Side-chain swaps in a nanobody against a DUF6966 protein

The target was a DUF6966 domain-containing protein from Pseudomonadota. Its site was a mostly helical surface where aromatic and aliphatic side chains lay between charged ones. All structures and outcomes here were computed predictions, untested by experiment.

Target sequence: MGPKTQELVSVLDELASVLESDGNTYWSGWVLKVRARLLNSDYSGIELLLSAYGGMGSLNDVVLGQNNKDGVIEWKPEHTGLNERFTVLSSKAWELASAIKRSQ

Starting nanobody, numbered sequentially rather than by an antibody scheme: EVQLVESGGGLVQAGGSLRLSCAASGFTKPIYFMDWYRQAPGKQRVVVASIDSDGGTQYSNSVKGRFTISRDNAKNTVYLQMNSLKPEDTAVYYCAASTLDRSTLIVTEYWGQGTQVTVSS

At the start, binder F33 in CDR1 rested against target Y26, G29, W30 and K33, while CDR3 covered target L32 and A36. Binder D35, R102 and E109 formed salt bridges with target K33, E20 and R37, respectively. Each variant was made from, and compared with, the best binder so far, called the parent sequence.

F33L/G56E made for a far worse predicted binder. Binder F33 had occupied the middle of the site, while G56 in CDR2 only grazed target Y26. The variant could not be placed reliably. Losing the aromatic ring was a plausible cause, though the swaps were not separated.

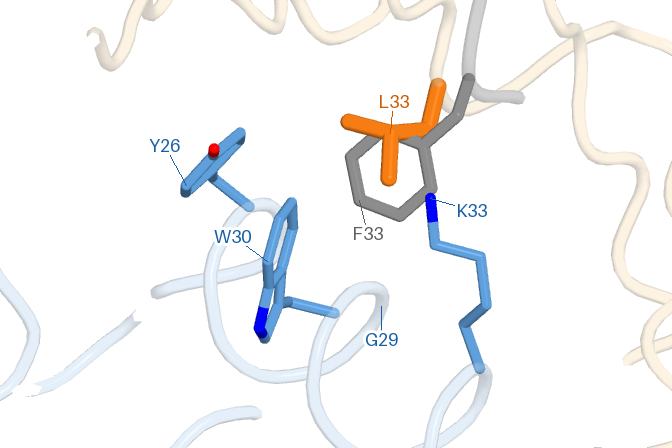
F33L is shown with the old side chain in gray, the new one in orange, and target Y26, G29, W30 and K33 in blue. Here and below, any dashes link polar atoms that lie close in one sampled model; the description keeps to bonds found in a majority of the models.

The S50P/Q58R variant outperformed the parent sequence in predicted binding and replaced it. In CDR2, proline kept serine's contact with target W30, while arginine lay against target W27, where glutamine had met both Y26 and W27. Binder L105 eased away from target L32. These contacts did not readily explain the gain.

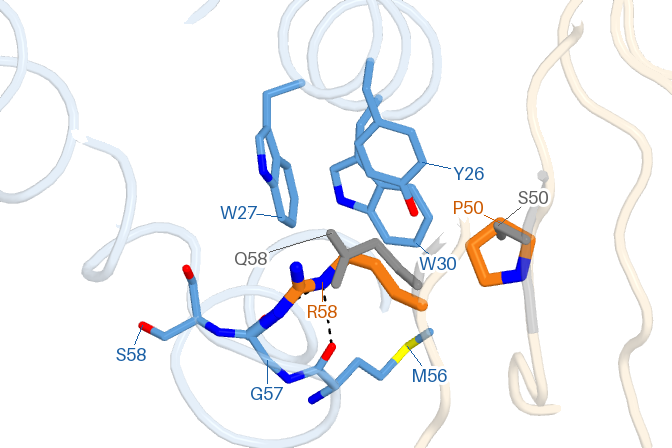
S50P/Q58R is shown with target Y26, W27, W30 and G57.

With P50W/S98W in the binder, predicted affinity fell sharply. Binder P50 had sat against target W30, and S98 in CDR3 had just reached target K33. No dependable complex emerged, perhaps because one or both tryptophans lacked room.

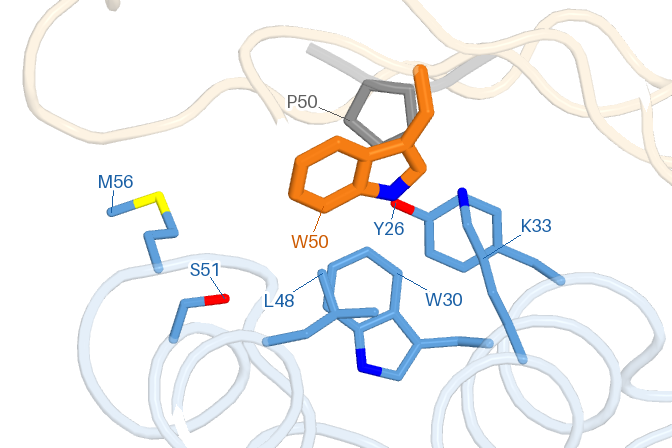
P50W is shown among target Y26, W30, K33 and L48.

For S98L/E109S, the prediction was much weaker binding. Binder E109 in CDR3 had lain against target K33 and paired with R37. Serine removed that charge, while leucine put a nonpolar group near the same lysine. Either could have hurt, but the new contacts were uncertain.

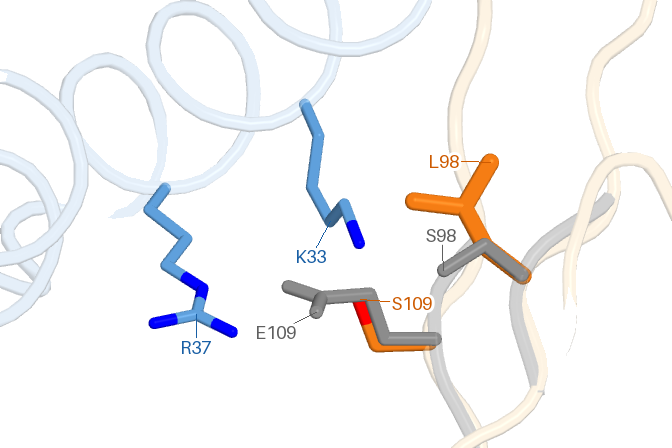
S98L/E109S is laid onto the parent sequence's pose beside target K33 and R37.

D52V/V107I gave a far poorer binder in the model, with no trustworthy placement. Binder D52 in CDR2 had touched target Y26, and V107 in CDR3 had nestled among target L32, K33 and A36. Isoleucine may have crowded that spot, or valine may have been a poor substitute for the polar aspartate.

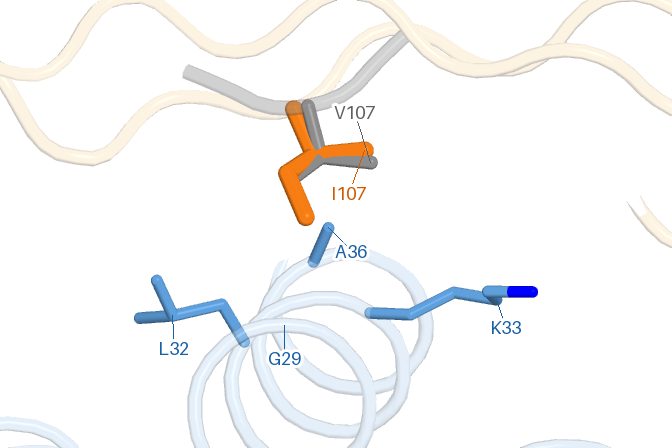
V107I is shown with target G29, L32, K33 and A36.

The G56L/T57M variant fell far short of the parent sequence in predicted binding. Leucine turned glycine's glancing contact with target Y26 into real packing, while methionine, like threonine before it, only brushed that ring. The contacts left the loss unexplained, and showed that added packing need not help.

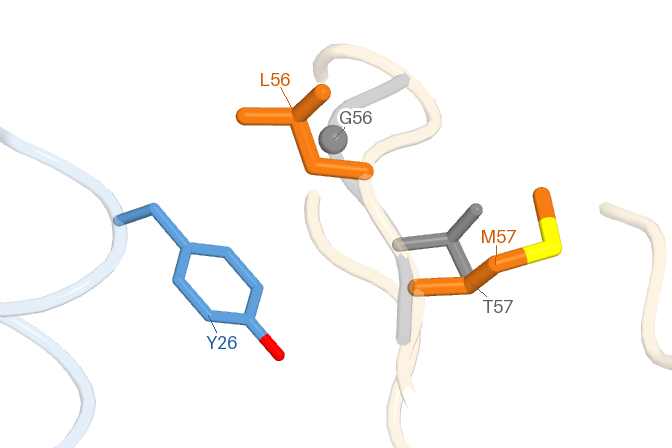
G56L/T57M is shown beside target Y26.

When F33R/E109D went in, expected affinity dropped steeply and the binding geometry became uncertain. Arginine replaced the ring that had met target Y26, G29 and W30, bringing positive charge near target K33. Aspartate shortened the side chain that reached target R37. Both were plausible liabilities.

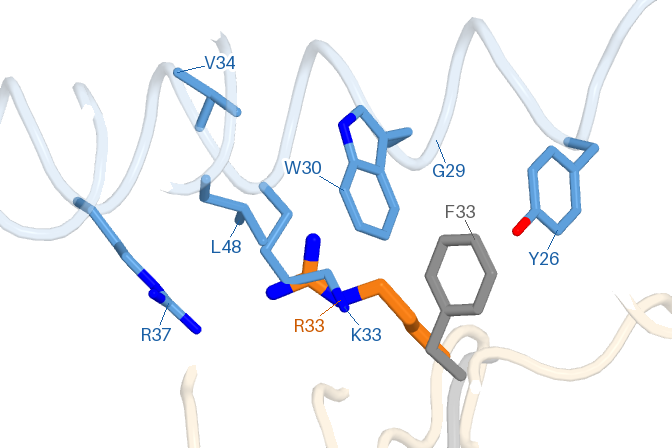
F33R is laid onto the parent sequence's pose among target Y26, W30, K33 and R37.

For Y32V/D52Y, predicted binding was about unchanged, and the parent sequence stayed. Binder Y32 in CDR1 had hydrogen-bonded to the backbone of target T25 and Y26, whereas valine made no lasting contact. The new Y52 packed against both residues and bonded to the T25 backbone, and binder L105 regained target L32. One tyrosine seemed to compensate for the other from a different loop.

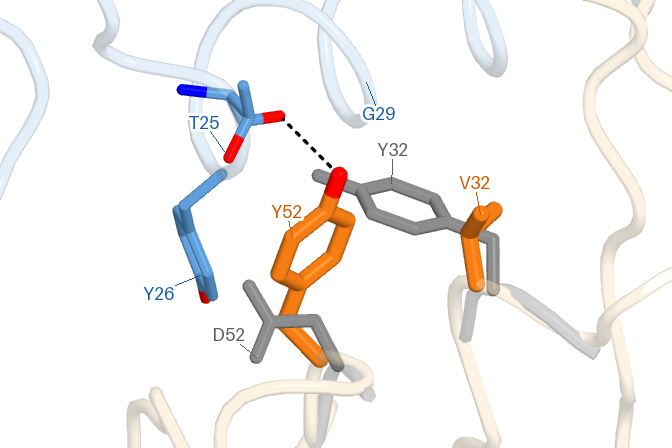
Y32V/D52Y is shown with target T25, Y26 and G29.

R58A/L105G made for a much weaker computed binder. Alanine gave up arginine's packing on target W27 and only skimmed Y26. In CDR3, glycine kept leucine's faint contact with target R35 but not with L32. Uncovering W27 was the clearer loss, although glycine could also have loosened the loop.

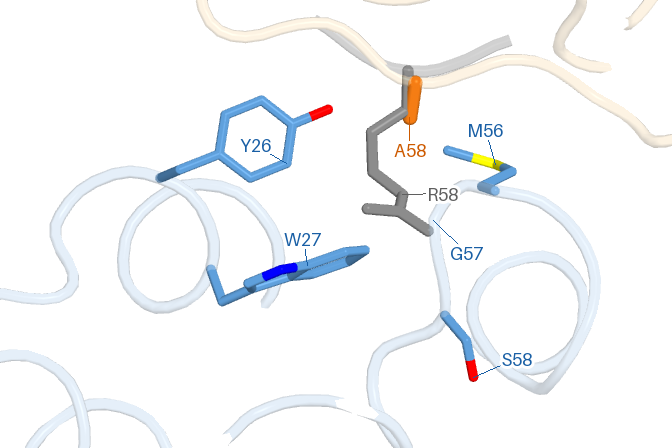
R58A is shown with target Y26, W27, M56 and G57.

The D52L/Y59W variant badly underperformed the parent sequence in modelled binding. Binder D52 had leaned on target Y26, while Y59 in CDR2 had no consistent partner on the target. Without a reliable structure for the variant, the cause remained open.

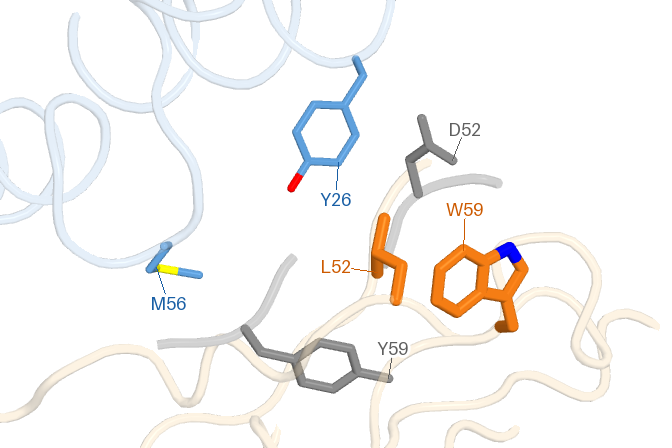
D52L/Y59W is laid onto the parent sequence's pose near target Y26 and M56.

Putting R58L/Y59N into the binder lowered predicted affinity greatly and left no convincing complex. Of the replaced residues, only R58 had held a steady contact, with target W27. Arginine's flat, charged tip can interact favorably with aromatic rings, and leucine may have been unable to stand in for it.

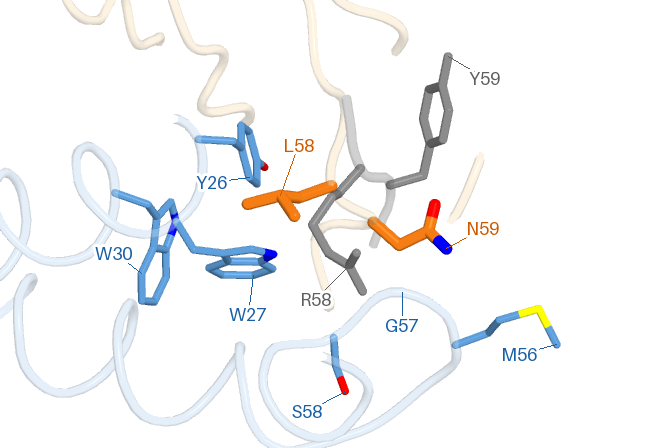
R58L/Y59N is shown with target Y26, W27, W30 and M56.

For R58G/Y59W, the forecast was far weaker binding, with the placement unresolved. Glycine removed the side chain that had met target W27, and tryptophan added bulk at a position that had not engaged the target. This fitted a role for binder R58 without isolating it.

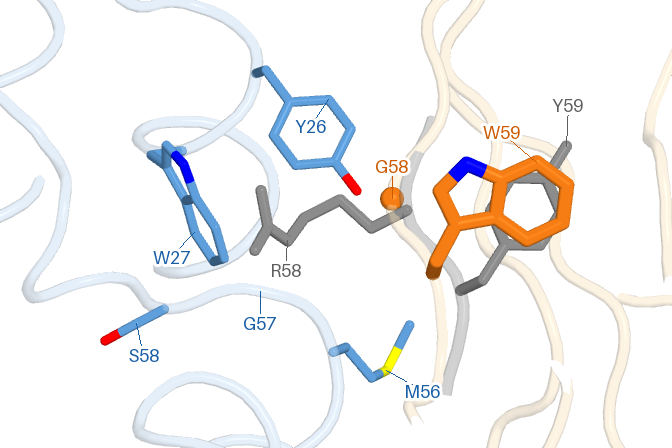
R58G/Y59W is laid onto the parent sequence's pose near target Y26, W27 and M56.

D52V/E109D produced a far worse predicted binder. Valine still touched target Y26, and aspartate kept the salt bridge to target R37 but lost glutamate's packing on K33. Binder Y32 lost its bond to the target Y26 backbone, while binder R102 gained one to the target T25 backbone and binder W111 met R37. Preserving the charge pair was evidently not enough.

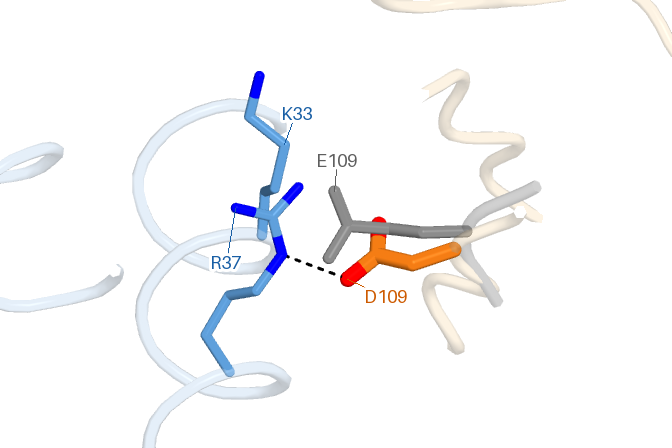
E109D is shown with target K33 and R37.

The R58A/R102T variant trailed the parent sequence by a wide margin in predicted binding and could not be positioned with confidence. Binder R58 had covered target W27, while R102 had paired with target E20 and touched T25. The short, neutral replacements probably could not do either job.

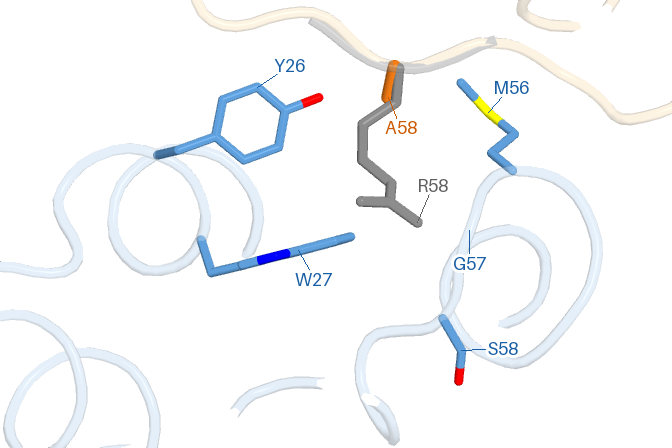
R58A is laid onto the parent sequence's pose near target Y26, W27 and G57.

With D52V/G56W, computed affinity fell a long way. Valine retained aspartate's contact with target Y26, and tryptophan packed there too. Binder Y37 and L105 gained packing on target R37 and L32, while binder Y32 and L100 lost theirs on target G29 and L32. Extra bulk in CDR2 may have shifted the whole interface.

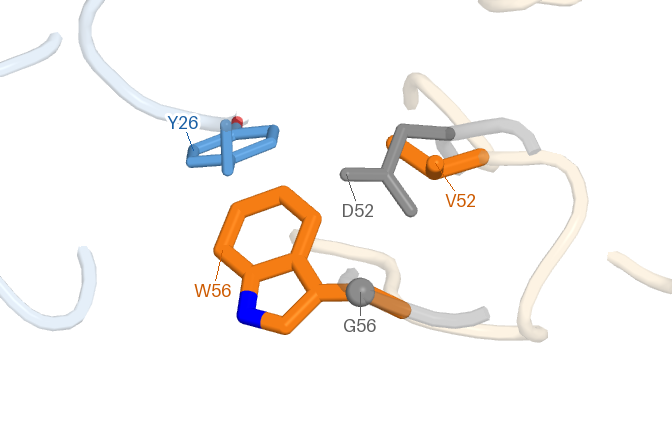
D52V/G56W is shown beside target Y26.

For D54G/L105R, the prediction was improved binding, and this became the parent sequence. Binder L105 had only skirted target L32 and R35. Arginine packed against L32, formed salt bridges with target D13 and E20, and hydrogen-bonded to target S17 and the D13 backbone. In CDR2, glycine gave up a faint contact with target T25. Reaching the acidic patch was a likely benefit, though D54G may also have contributed.

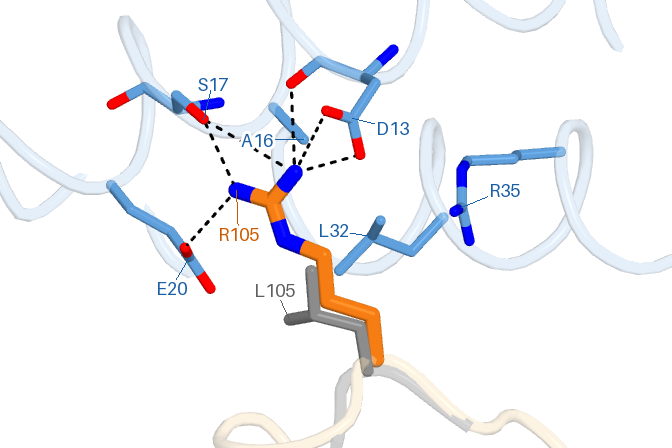
L105R is shown with target D13, S17, E20 and L32.

R58A/S98L made for a much poorer modelled binder. By now, binder R58 lay against target W27 and A52 and hydrogen-bonded to the backbone of target S51 and G57. Alanine traded all this for packing and a backbone hydrogen bond at target Y26. Leucine and binder F33 gained packing on target K33, but binder Y32, V107 and E109 each lost a contact. The new packing apparently could not offset the losses.

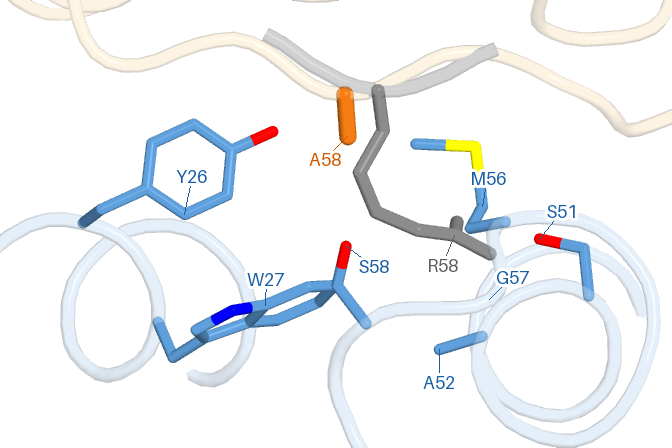
R58A is shown with target Y26, W27, S51, A52 and G57.

The G56D/S98D variant surpassed the parent sequence in predicted binding and was kept. Where glycine and serine had made only marginal contact, binder D56 packed against target Y26 and D98 formed a salt bridge with target K33. Binder F33 also regained K33, while binder Y32, V47 and R58 lost contacts with target G29, W30 and S51, respectively. Matching the lysine's charge offered a reasonable explanation, but neither swap was tested alone.

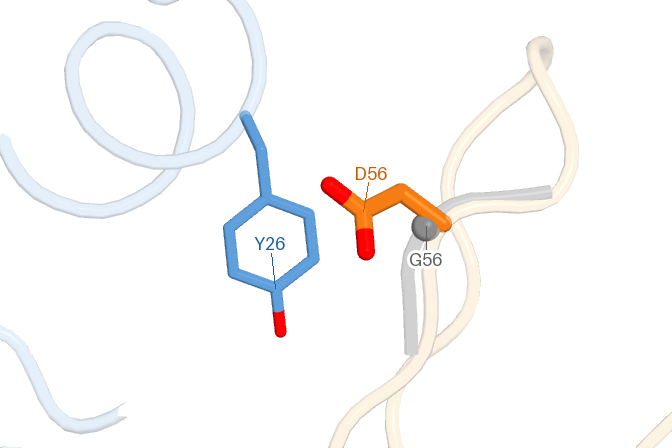
G56D is shown beside target Y26.

That variant was the best overall. It carried S50P/D54G/G56D/Q58R/S98D/L105R and was predicted to bind far better than the starting nanobody, with a confidently modelled interface.

Final sequence: EVQLVESGGGLVQAGGSLRLSCAASGFTKPIYFMDWYRQAPGKQRVVVAPIDSGGDTRYSNSVKGRFTISRDNAKNTVYLQMNSLKPEDTAVYYCAADTLDRSTRIVTEYWGQGTQVTVSS

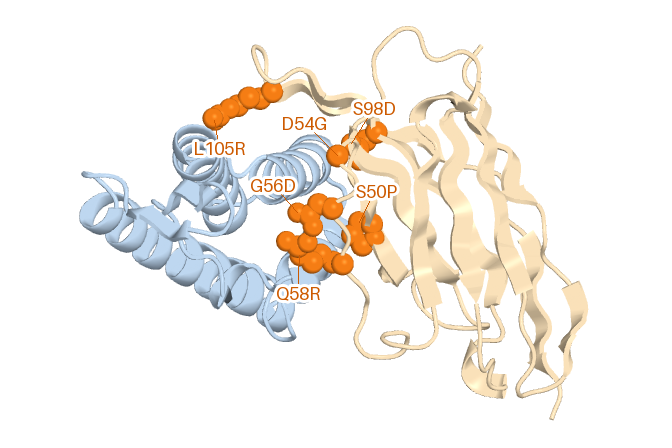
The final complex is shown with the target in pale blue, the binder in pale orange, and side chains changed from the start as orange spheres.

The predictions favored a binder with a nonpolar center and matched charges around it. Aromatic F33 covered target Y26, G29 and W30, aliphatic L100 and V107 covered target L32, and a tyrosine, Y32 in the best design, bonded to the target backbone at T25. Acidic D35, D98 and E109 faced target K33 and R37, while R102 and R105 served the target's acidic patch at E20 and D13. Arginine at binder position 58 suited target W27 and the nearby loop backbone.

The predictions disfavored every variant that replaced binder F33, R58 or E109, put valine or leucine at 52, or put large nonpolar side chains at 56 or 98, where the best design had aspartates. Because swaps always came in pairs, these were patterns rather than single-residue rules. Overall, the modelled target rewarded keeping the central packing and reaching its charged residues more than adding hydrophobic bulk.